Student: The target is the thiamine biosynthesis protein ThiS from the PVC group: MKVILNGEPLDLALNVTVNDVLEKIGAANKTVATVVNEELVRSNDRANRRLQEGDRIEILNFAGGG

The starting binder is an antibody Fv: VH: QVQLQQSGPGLVKPSQTLSLTCAISGDSVSTSGTIWNWIRQSPSRGLEWLGRILLPPEPLNDYALSVKSRITINPDTSKNQFSLQLNSVTPEDTAVYYCARGTVKRNTAFDIWGQGTLVTVSS VL: DIQMTQSPSSLSASVGDRVTITCRASQTVTSYLAWYQQKPGKAPKLLIYAASTLQSGVPSRFSGSGSGTDFTLTISSLQPEDFATYYCQQYSNGSTFGQGTKVEIK

Predicted structure:
Amino acid sequence: MKVILNGEPLDLALNVTVNDVLEKIGAANKTVATVVNEELVRSNDRANRRLQEGDRIEILNFAGGG
Amino acid sequence: QVQLQQSGPGLVKPSQTLSLTCAISGDSVSTSGTIWNWIRQSPSRGLEWLGRILLPPEPLNDYALSVKSRITINPDTSKNQFSLQLNSVTPEDTAVYYCARGTVKRNTAFDIWGQGTLVTVSS
Amino acid sequence: DIQMTQSPSSLSASVGDRVTITCRASQTVTSYLAWYQQKPGKAPKLLIYAASTLQSGVPSRFSGSGSGTDFTLTISSLQPEDFATYYCQQYSNGSTFGQGTKVEIK
Repeated sequence: MKVILNGEPLDLALNVTVNDVLEKIGAANKTVATVVNEELVRSNDRANRRLQEGDRIEILNFAGGG
Repeated sequence: QVQLQQSGPGLVKPSQTLSLTCAISGDSVSTSGTIWNWIRQSPSRGLEWLGRILLPPEPLNDYALSVKSRITINPDTSKNQFSLQLNSVTPEDTAVYYCARGTVKRNTAFDIWGQGTLVTVSS
Repeated sequence: DIQMTQSPSSLSASVGDRVTITCRASQTVTSYLAWYQQKPGKAPKLLIYAASTLQSGVPSRFSGSGSGTDFTLTISSLQPEDFATYYCQQYSNGSTFGQGTKVEIK
């Protein structure tokens, strides 16, 4: 499936979650805010938020910790 | 309907701490998906973004590299405000300071600005 | 840091003119670009976000275009209230503003 990550197209497998995207791009251990289709996705919800064709994902980097 | 009202001293001596407050009406500092920013403007360097905070459920901050060692942005949920502290100021920190709101619904662009506060750093 | 370069730094125009201001980023910002209008003594006012999306309450004579590194603000028919300074802003990586473009009456 195709999604838009931070304004760029990205091909993903089916049943991919927000957490899976963070791992794919190397941001799993970074301080970030995650937004899907203009709505904030809480960190507690990322493992259960499955992505769909055409979803727009924003990963906002916050420089809090290393 | 949403308004940002700034307050703080307009004159600060070199090496001291610049402190400003932005009071929010018509919205909450804790509104989900809302990011609170500080920006400054000077004739020599133009508009400069200084940093931002995002509050609940997960408080986060992000600071411009040029000021990261000297800046702190804090919320005050009981007063519905957020603040800027900039330590060890020099005359190069003289500027008009603005607070601004961004929302995830508007792609985090700054849709509401405070009125601006001129801060002069001088002996 | 992503540097934003506006062109021109100033221009003179008459009411009714089509005005075009450009903004170039040193690296791609995709569509994370905003345009602001500022009048003397006032805070900037958001006109355009996401490169081309018009902010609520902004007249339709304002439009934005571009993606990646090259962006344009267009005022299709300049009005007396449009004489101001215009700034672009990238917000893809931190945030950086252009130096501004002053639009003056001819």

Where do they meet?

Tutor: Numbering is sequential along each chain, and binder residues carry VH or VL; all others are the target's. CDR-H2 gathers around Phe62 and reaches Arg42 and Ser43, CDR-H3 rests on Val35, and CDR-L1 meets Asn6, Glu8 and Glu58. All structures and binding effects here are computed, not measured.

Student: What does phenylalanine in place of VL Tyr32 do? The tyrosine lies against Asn6 and hydrogen-bonds to target Glu58.

Tutor: Predicted affinity is about the same, so tyrosine stays. Phenylalanine keeps both neighbours and adds target Leu60. The hydroxyl's bond goes, but VH Asn107 now bonds to Glu58, which may compensate.

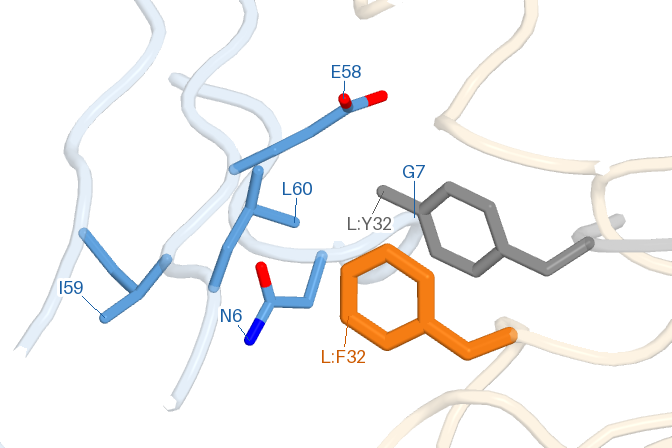
Phenylalanine (orange) in place of VL Tyr32 (gray), with target residues including Asn6, Glu58 and Leu60 in blue. Dashes in these pictures mark polar contacts in a single prediction; a bond that most other predictions lack is treated as absent in the text.

Student: And threonine in place of that VL Tyr32, with valine in place of VH Ile35, which grazes target Leu60 and Phe62?

Tutor: That design scores below the start. Threonine hardly reaches Glu58, and valine has no lasting contact. Both smaller side chains probably give up packing, though their effects can't be separated.

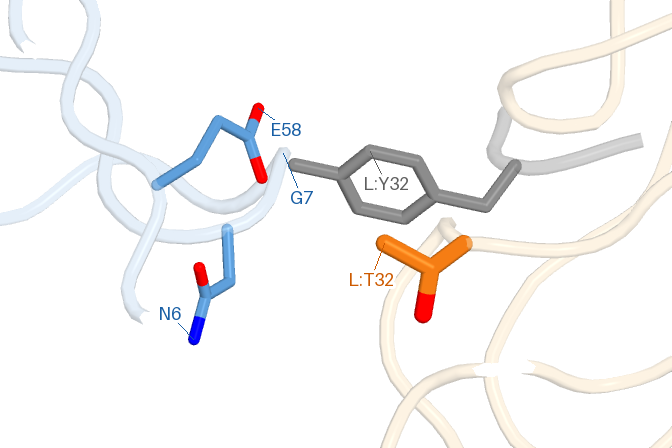
Threonine in place of VL Tyr32, near target Asn6, Gly7 and Glu58.

Student: VL Thr28 just brushes Glu8. What about serine in its place?

Tutor: The prediction hardly moves, and threonine is kept. Serine loses that faint contact, which apparently contributes little.

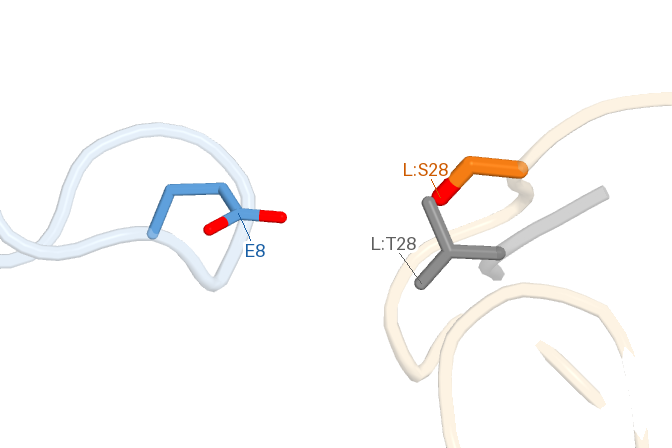
Serine in place of VL Thr28, near target Glu8.

Student: What about tyrosine in place of VL Thr30, which rests against Glu8?

Tutor: It scores level with the start and isn't adopted. The larger ring still lies against Glu8 and finds no new partner.

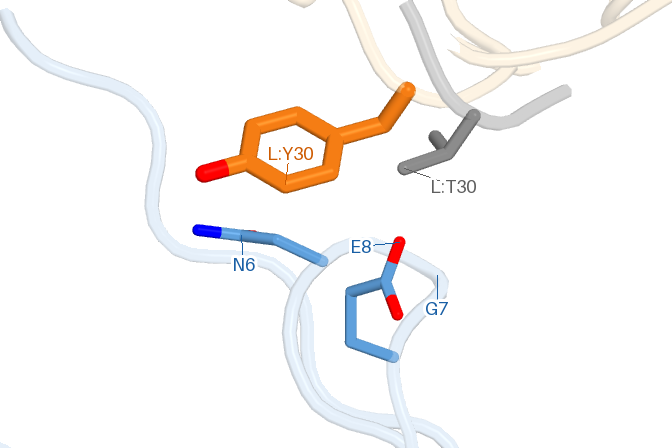
Tyrosine in place of VL Thr30, near target Asn6, Gly7 and Glu8.

Student: Suppose we have leucine in place of VH Ile35 and proline in place of VH Thr108. Both old residues skim target Leu60, and the isoleucine also Phe62.

Tutor: Predicted affinity falls, so neither is kept. Leucine settles against Phe62, proline still skims Leu60, and VH Lys105 meets Glu38. Those contacts don't explain the loss; proline might restrict CDR-H3, but that is a guess.

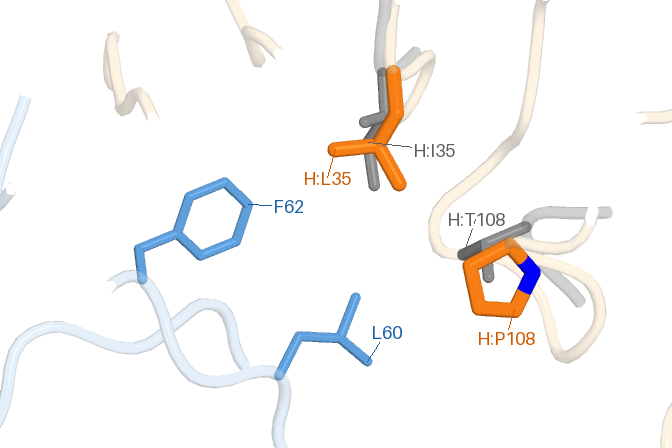
Leucine in place of VH Ile35 and proline in place of VH Thr108, near target Leu60 and Phe62.

Student: VH Ser32 lightly touches Leu40, and VH Leu60 sits against Thr31 and Phe62. What of glycine in place of the serine and valine in place of VH Leu60?

Tutor: A large predicted loss against the start. The binder can't be placed reliably, so there are no new contacts to read. Valine may fit Phe62 poorly, and glycine may loosen CDR-H1.

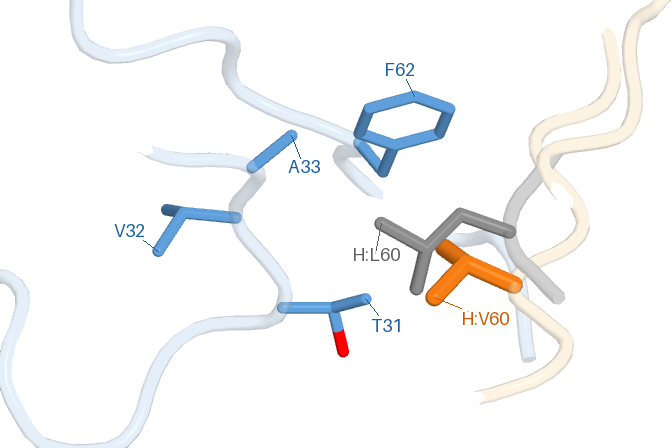
Valine in place of VH Leu60, near target Thr31, Ala33 and Phe62.

Student: And just isoleucine in place of VH Leu60, at that same contact?

Tutor: It scores below the start, again with an uncertain placement. Isoleucine matches leucine in size but, like valine, branches next to the backbone. That suggests shape matters beside Phe62, beyond simply being hydrophobic.

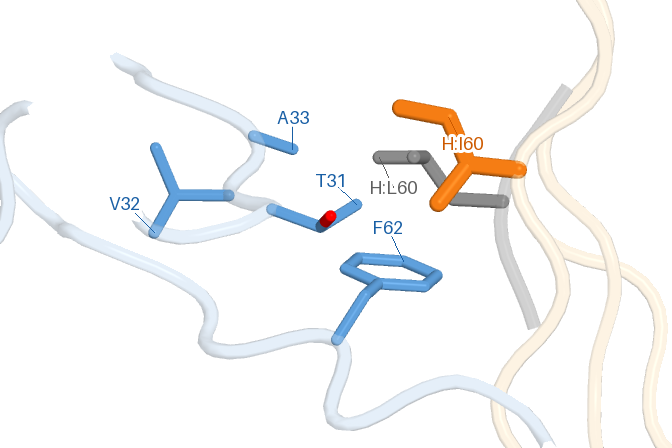
Isoleucine in place of VH Leu60, near target Thr31, Ala33 and Phe62.

Student: What about glycine in place of VL Ser95, a CDR-L3 residue without a stable target contact?

Tutor: There is no real predicted change, and glycine makes no stable contact either. The start remains the working design.

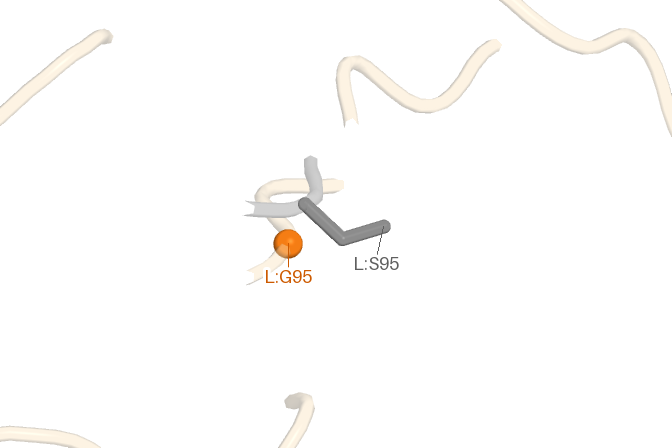
Glycine in place of VL Ser95, with no target residue close enough to show.

Student: VH Asn61 grazes Phe62, Ala63 and Gly64, while VH Val104 rests on Val35. How does a design fare with tyrosine in place of VH Asn61 and threonine in place of VH Val104?

Tutor: Predicted affinity rises, and this becomes the working design. Tyrosine lies against Gly66, and its backbone hydrogen-bonds to that of Gly65. Glycines leave the backbone exposed, which probably suits such pairing. Threonine, shaped much like valine, keeps Val35 and adds a hydrogen bond to the Glu38 backbone. Either substitution, or both, could be responsible.

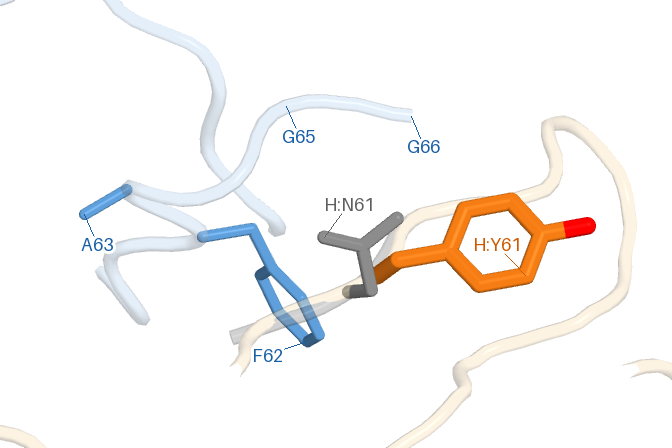
Tyrosine in place of VH Asn61, near target Phe62, Ala63, Gly65 and Gly66.

Student: What about arginine in place of VH Asn107, which only brushes target Glu58?

Tutor: It brings a predicted loss and is dropped. Arginine forms a salt bridge with Glu58, and CDR-H2 gains backbone bonds to the target's tail, so the contacts don't account for it. Perhaps confining a long, charged side chain and stripping away its water costs more than the bridge returns.

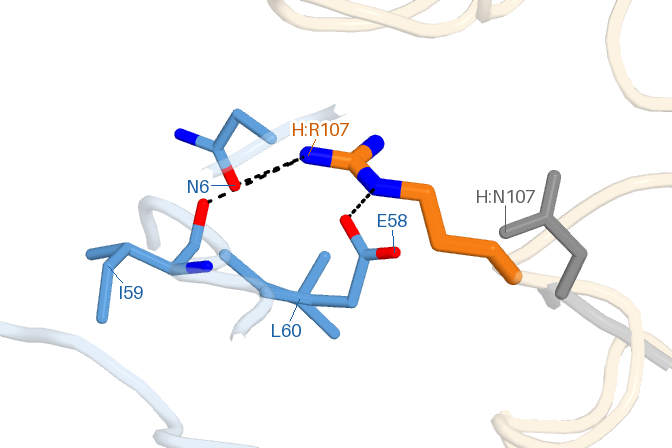
Arginine in place of VH Asn107, near target Asn6, Glu58 and Leu60.

Student: And that substitution together with serine in place of VH Pro59, which skims Gly66?

Tutor: This scores far below the working design. Serine has no lasting contact, and arginine, still against Glu58, sits near the like-charged Arg56. The binder shifts: VH Arg52 and VH Leu54 both leave Phe62, and VH Arg52 trades its bond to the target's Asn61 backbone for one to Gly66. Repulsion and a looser CDR-H2 may both contribute.

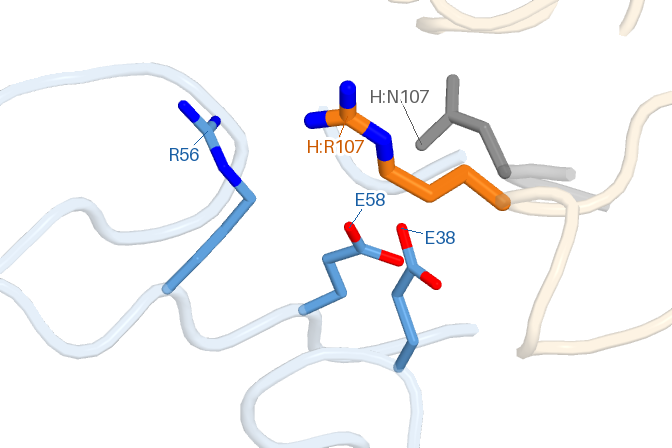
Arginine in place of VH Asn107, near target Glu38, Arg56 and Glu58.

Student: VH Pro57 leans on Arg42. What happens with methionine in its place?

Tutor: Predicted affinity holds steady, so proline stays. Methionine leans on Arg42 too. Backbone bonds to Ala63 and Gly66 appear while VH Glu58 loses Ser43, possibly an even trade.

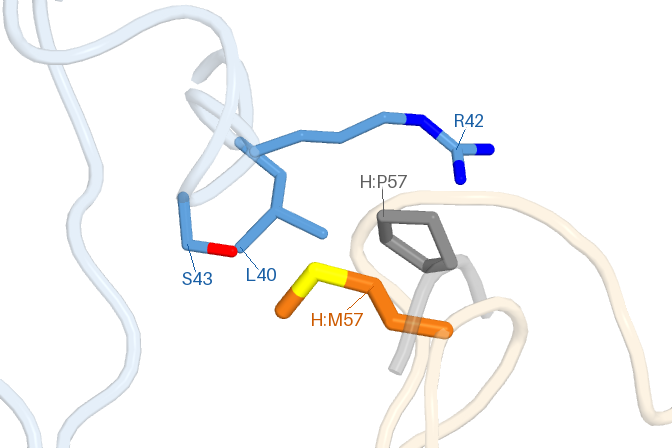
Methionine in place of VH Pro57, near target Leu40, Arg42 and Ser43.

Student: How about phenylalanine in place of VH Leu54, which nestles against Leu40 and Phe62?

Tutor: Predicted affinity falls sharply, and leucine is kept. The ring retains both partners and adds Ala33, while VH Glu58 loses Ser43. That contact also goes in the methionine design without harm, so it is a poor explanation. The rigid ring may be too bulky for this hydrophobic patch.

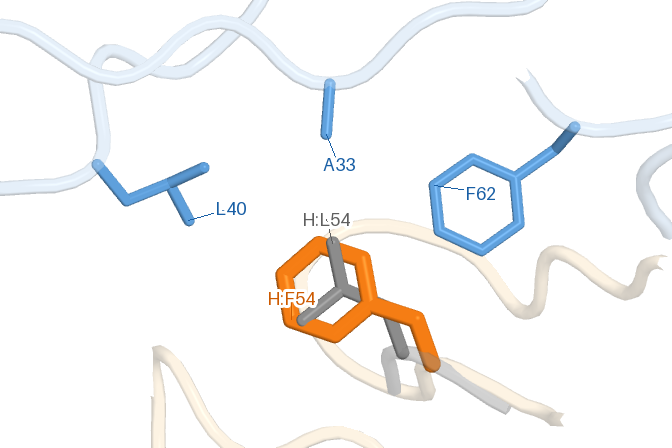
Phenylalanine in place of VH Leu54, near target Ala33, Leu40 and Phe62.

Student: Take histidine in place of VL Tyr32 and phenylalanine in place of VL Ser92. In the working design, the tyrosine touches Asn6 and target Glu58 without a hydrogen bond, and the serine has no regular partner.

Tutor: That gives a predicted gain, and both are carried forward. Histidine keeps both contacts and hydrogen-bonds to Glu58, while phenylalanine just reaches Asn6. A compact ring with a hydrogen-bond donor plausibly suits this polar patch, but neither substitution appears alone.

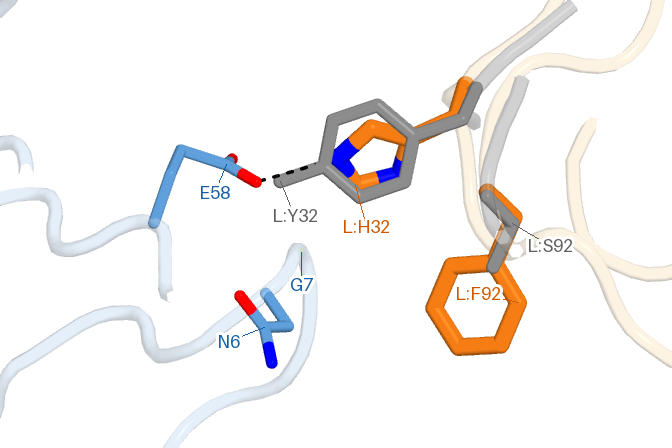
Histidine in place of VL Tyr32 and phenylalanine in place of VL Ser92, near target Asn6, Gly7 and Glu58.

Student: What about aspartate in place of VH Pro56, which has only a glancing contact with Leu40?

Tutor: It scores above the working design and replaces it. Aspartate lies against Arg42, hydrogen-bonds to the Ser43 backbone and forms a salt bridge with Arg46. VH Leu54 also picks up Ala33 and Leu40. A short, negative side chain probably complements this positively charged corner.

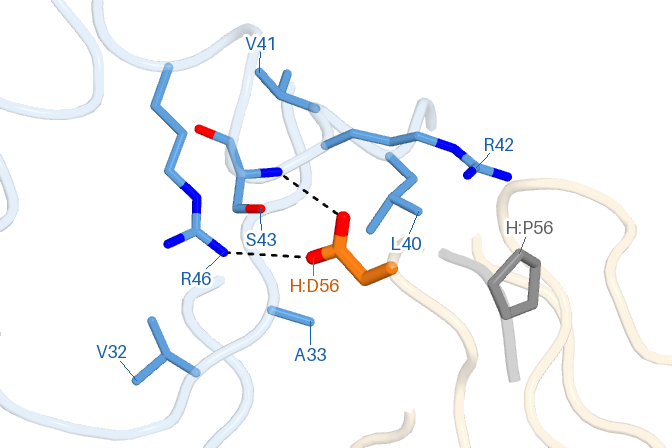
Aspartate in place of VH Pro56, near target Leu40, Arg42, Ser43 and Arg46.

Student: And serine in place of VH Pro59 with tryptophan in place of VH Thr104? The proline skims Gly66; the threonine touches Val35 and bonds to the Glu38 backbone.

Tutor: The predicted loss is large, so both are discarded. Serine makes a backbone bond with Gly66. Tryptophan covers Val35, Glu38 and target Leu60 but lacks threonine's hydrogen bond. VH Leu54 loses Ala33 and Leu40, and VH Asp56 loses its Ser43 bond, though it gains a salt bridge with Arg42. Tryptophan's bulk may disturb the fit, but both designs with this serine fare very poorly, so the proline may matter too.

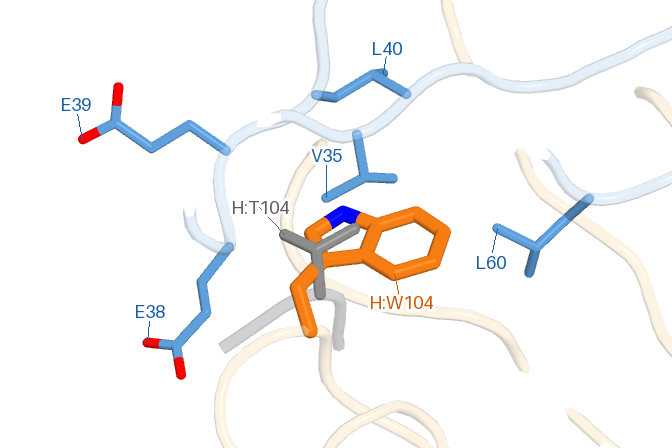
Tryptophan in place of VH Thr104, near target Val35, Glu38 and Leu60.

Student: What of glycine in place of VH Asp56 and tyrosine in place of VL His32? The aspartate engages Arg42, Ser43 and Arg46, and the histidine Asn6 and target Glu58.

Tutor: Predicted affinity falls steeply, and the working design stands. Glycine holds none of aspartate's contacts, and VH Leu54 loses Ala33. Tyrosine hydrogen-bonds to both Asn6 and Glu58, so the missing aspartate seems the likelier cause, though the pair can't prove it.

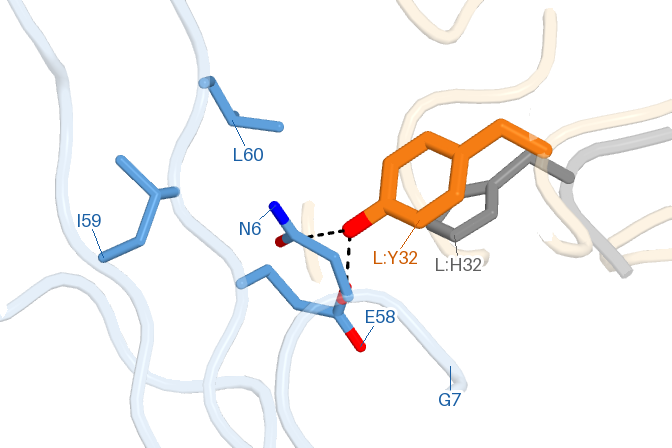
Tyrosine in place of VL His32, near target Asn6, Glu58 and Leu60.

Student: Which design comes out best overall?

Tutor: The one carrying VH Asp56, VH Tyr61, VH Thr104, VL His32 and VL Phe92. Its predicted affinity is far above the start's, and its interface is modelled with confidence. Its sequence is: VH: QVQLQQSGPGLVKPSQTLSLTCAISGDSVSTSGTIWNWIRQSPSRGLEWLGRILLDPEPLYDYALSVKSRITINPDTSKNQFSLQLNSVTPEDTAVYYCARGTTKRNTAFDIWGQGTLVTVSS VL: DIQMTQSPSSLSASVGDRVTITCRASQTVTSHLAWYQQKPGKAPKLLIYAASTLQSGVPSRFSGSGSGTDFTLTISSLQPEDFATYYCQQYFNGSTFGQGTKVEIK

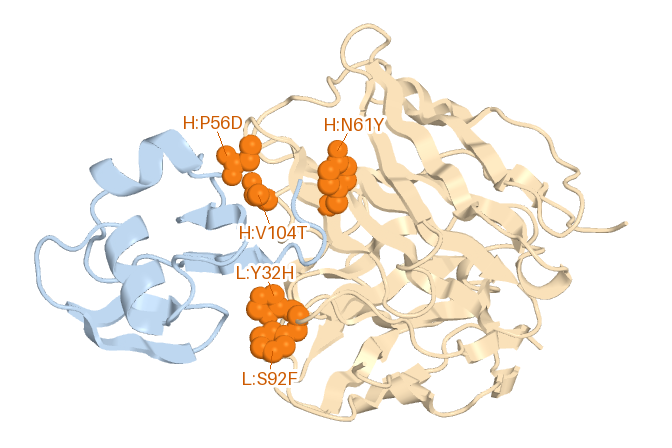
The whole final complex, with the target pale blue, the binder pale orange and side chains that differ from the start as orange spheres.

Student: So what does this target want from a binder?

Tutor: The predictions favor a closely fitted hydrophobic centre with polar contacts around it. VH Leu54 and VH Leu60 cover Phe62 and Ala33, while VH Arg52 flanks Phe62 and bonds to the target's Asn61 backbone. Beside them, aspartate at VH 56 faces Arg42 and Arg46, the only gain traced to a single substitution.

Paired substitutions support tyrosine at VH 61 along the glycine tail, a small hydrogen-bonding residue at VH 104 by Val35 and Glu38, and histidine at VL 32 against Asn6 and target Glu58, accompanied by VL Phe92.

The predictions disfavor phenylalanine at VH 54, branching next to the backbone at VH 60 and arginine at VH 107. Less certainly, they argue against tryptophan at VH 104, replacing VH Pro59 or removing the ring at VL 32. Several designs add contacts yet lose predicted affinity, so fit appears to matter more here than touching more of the target.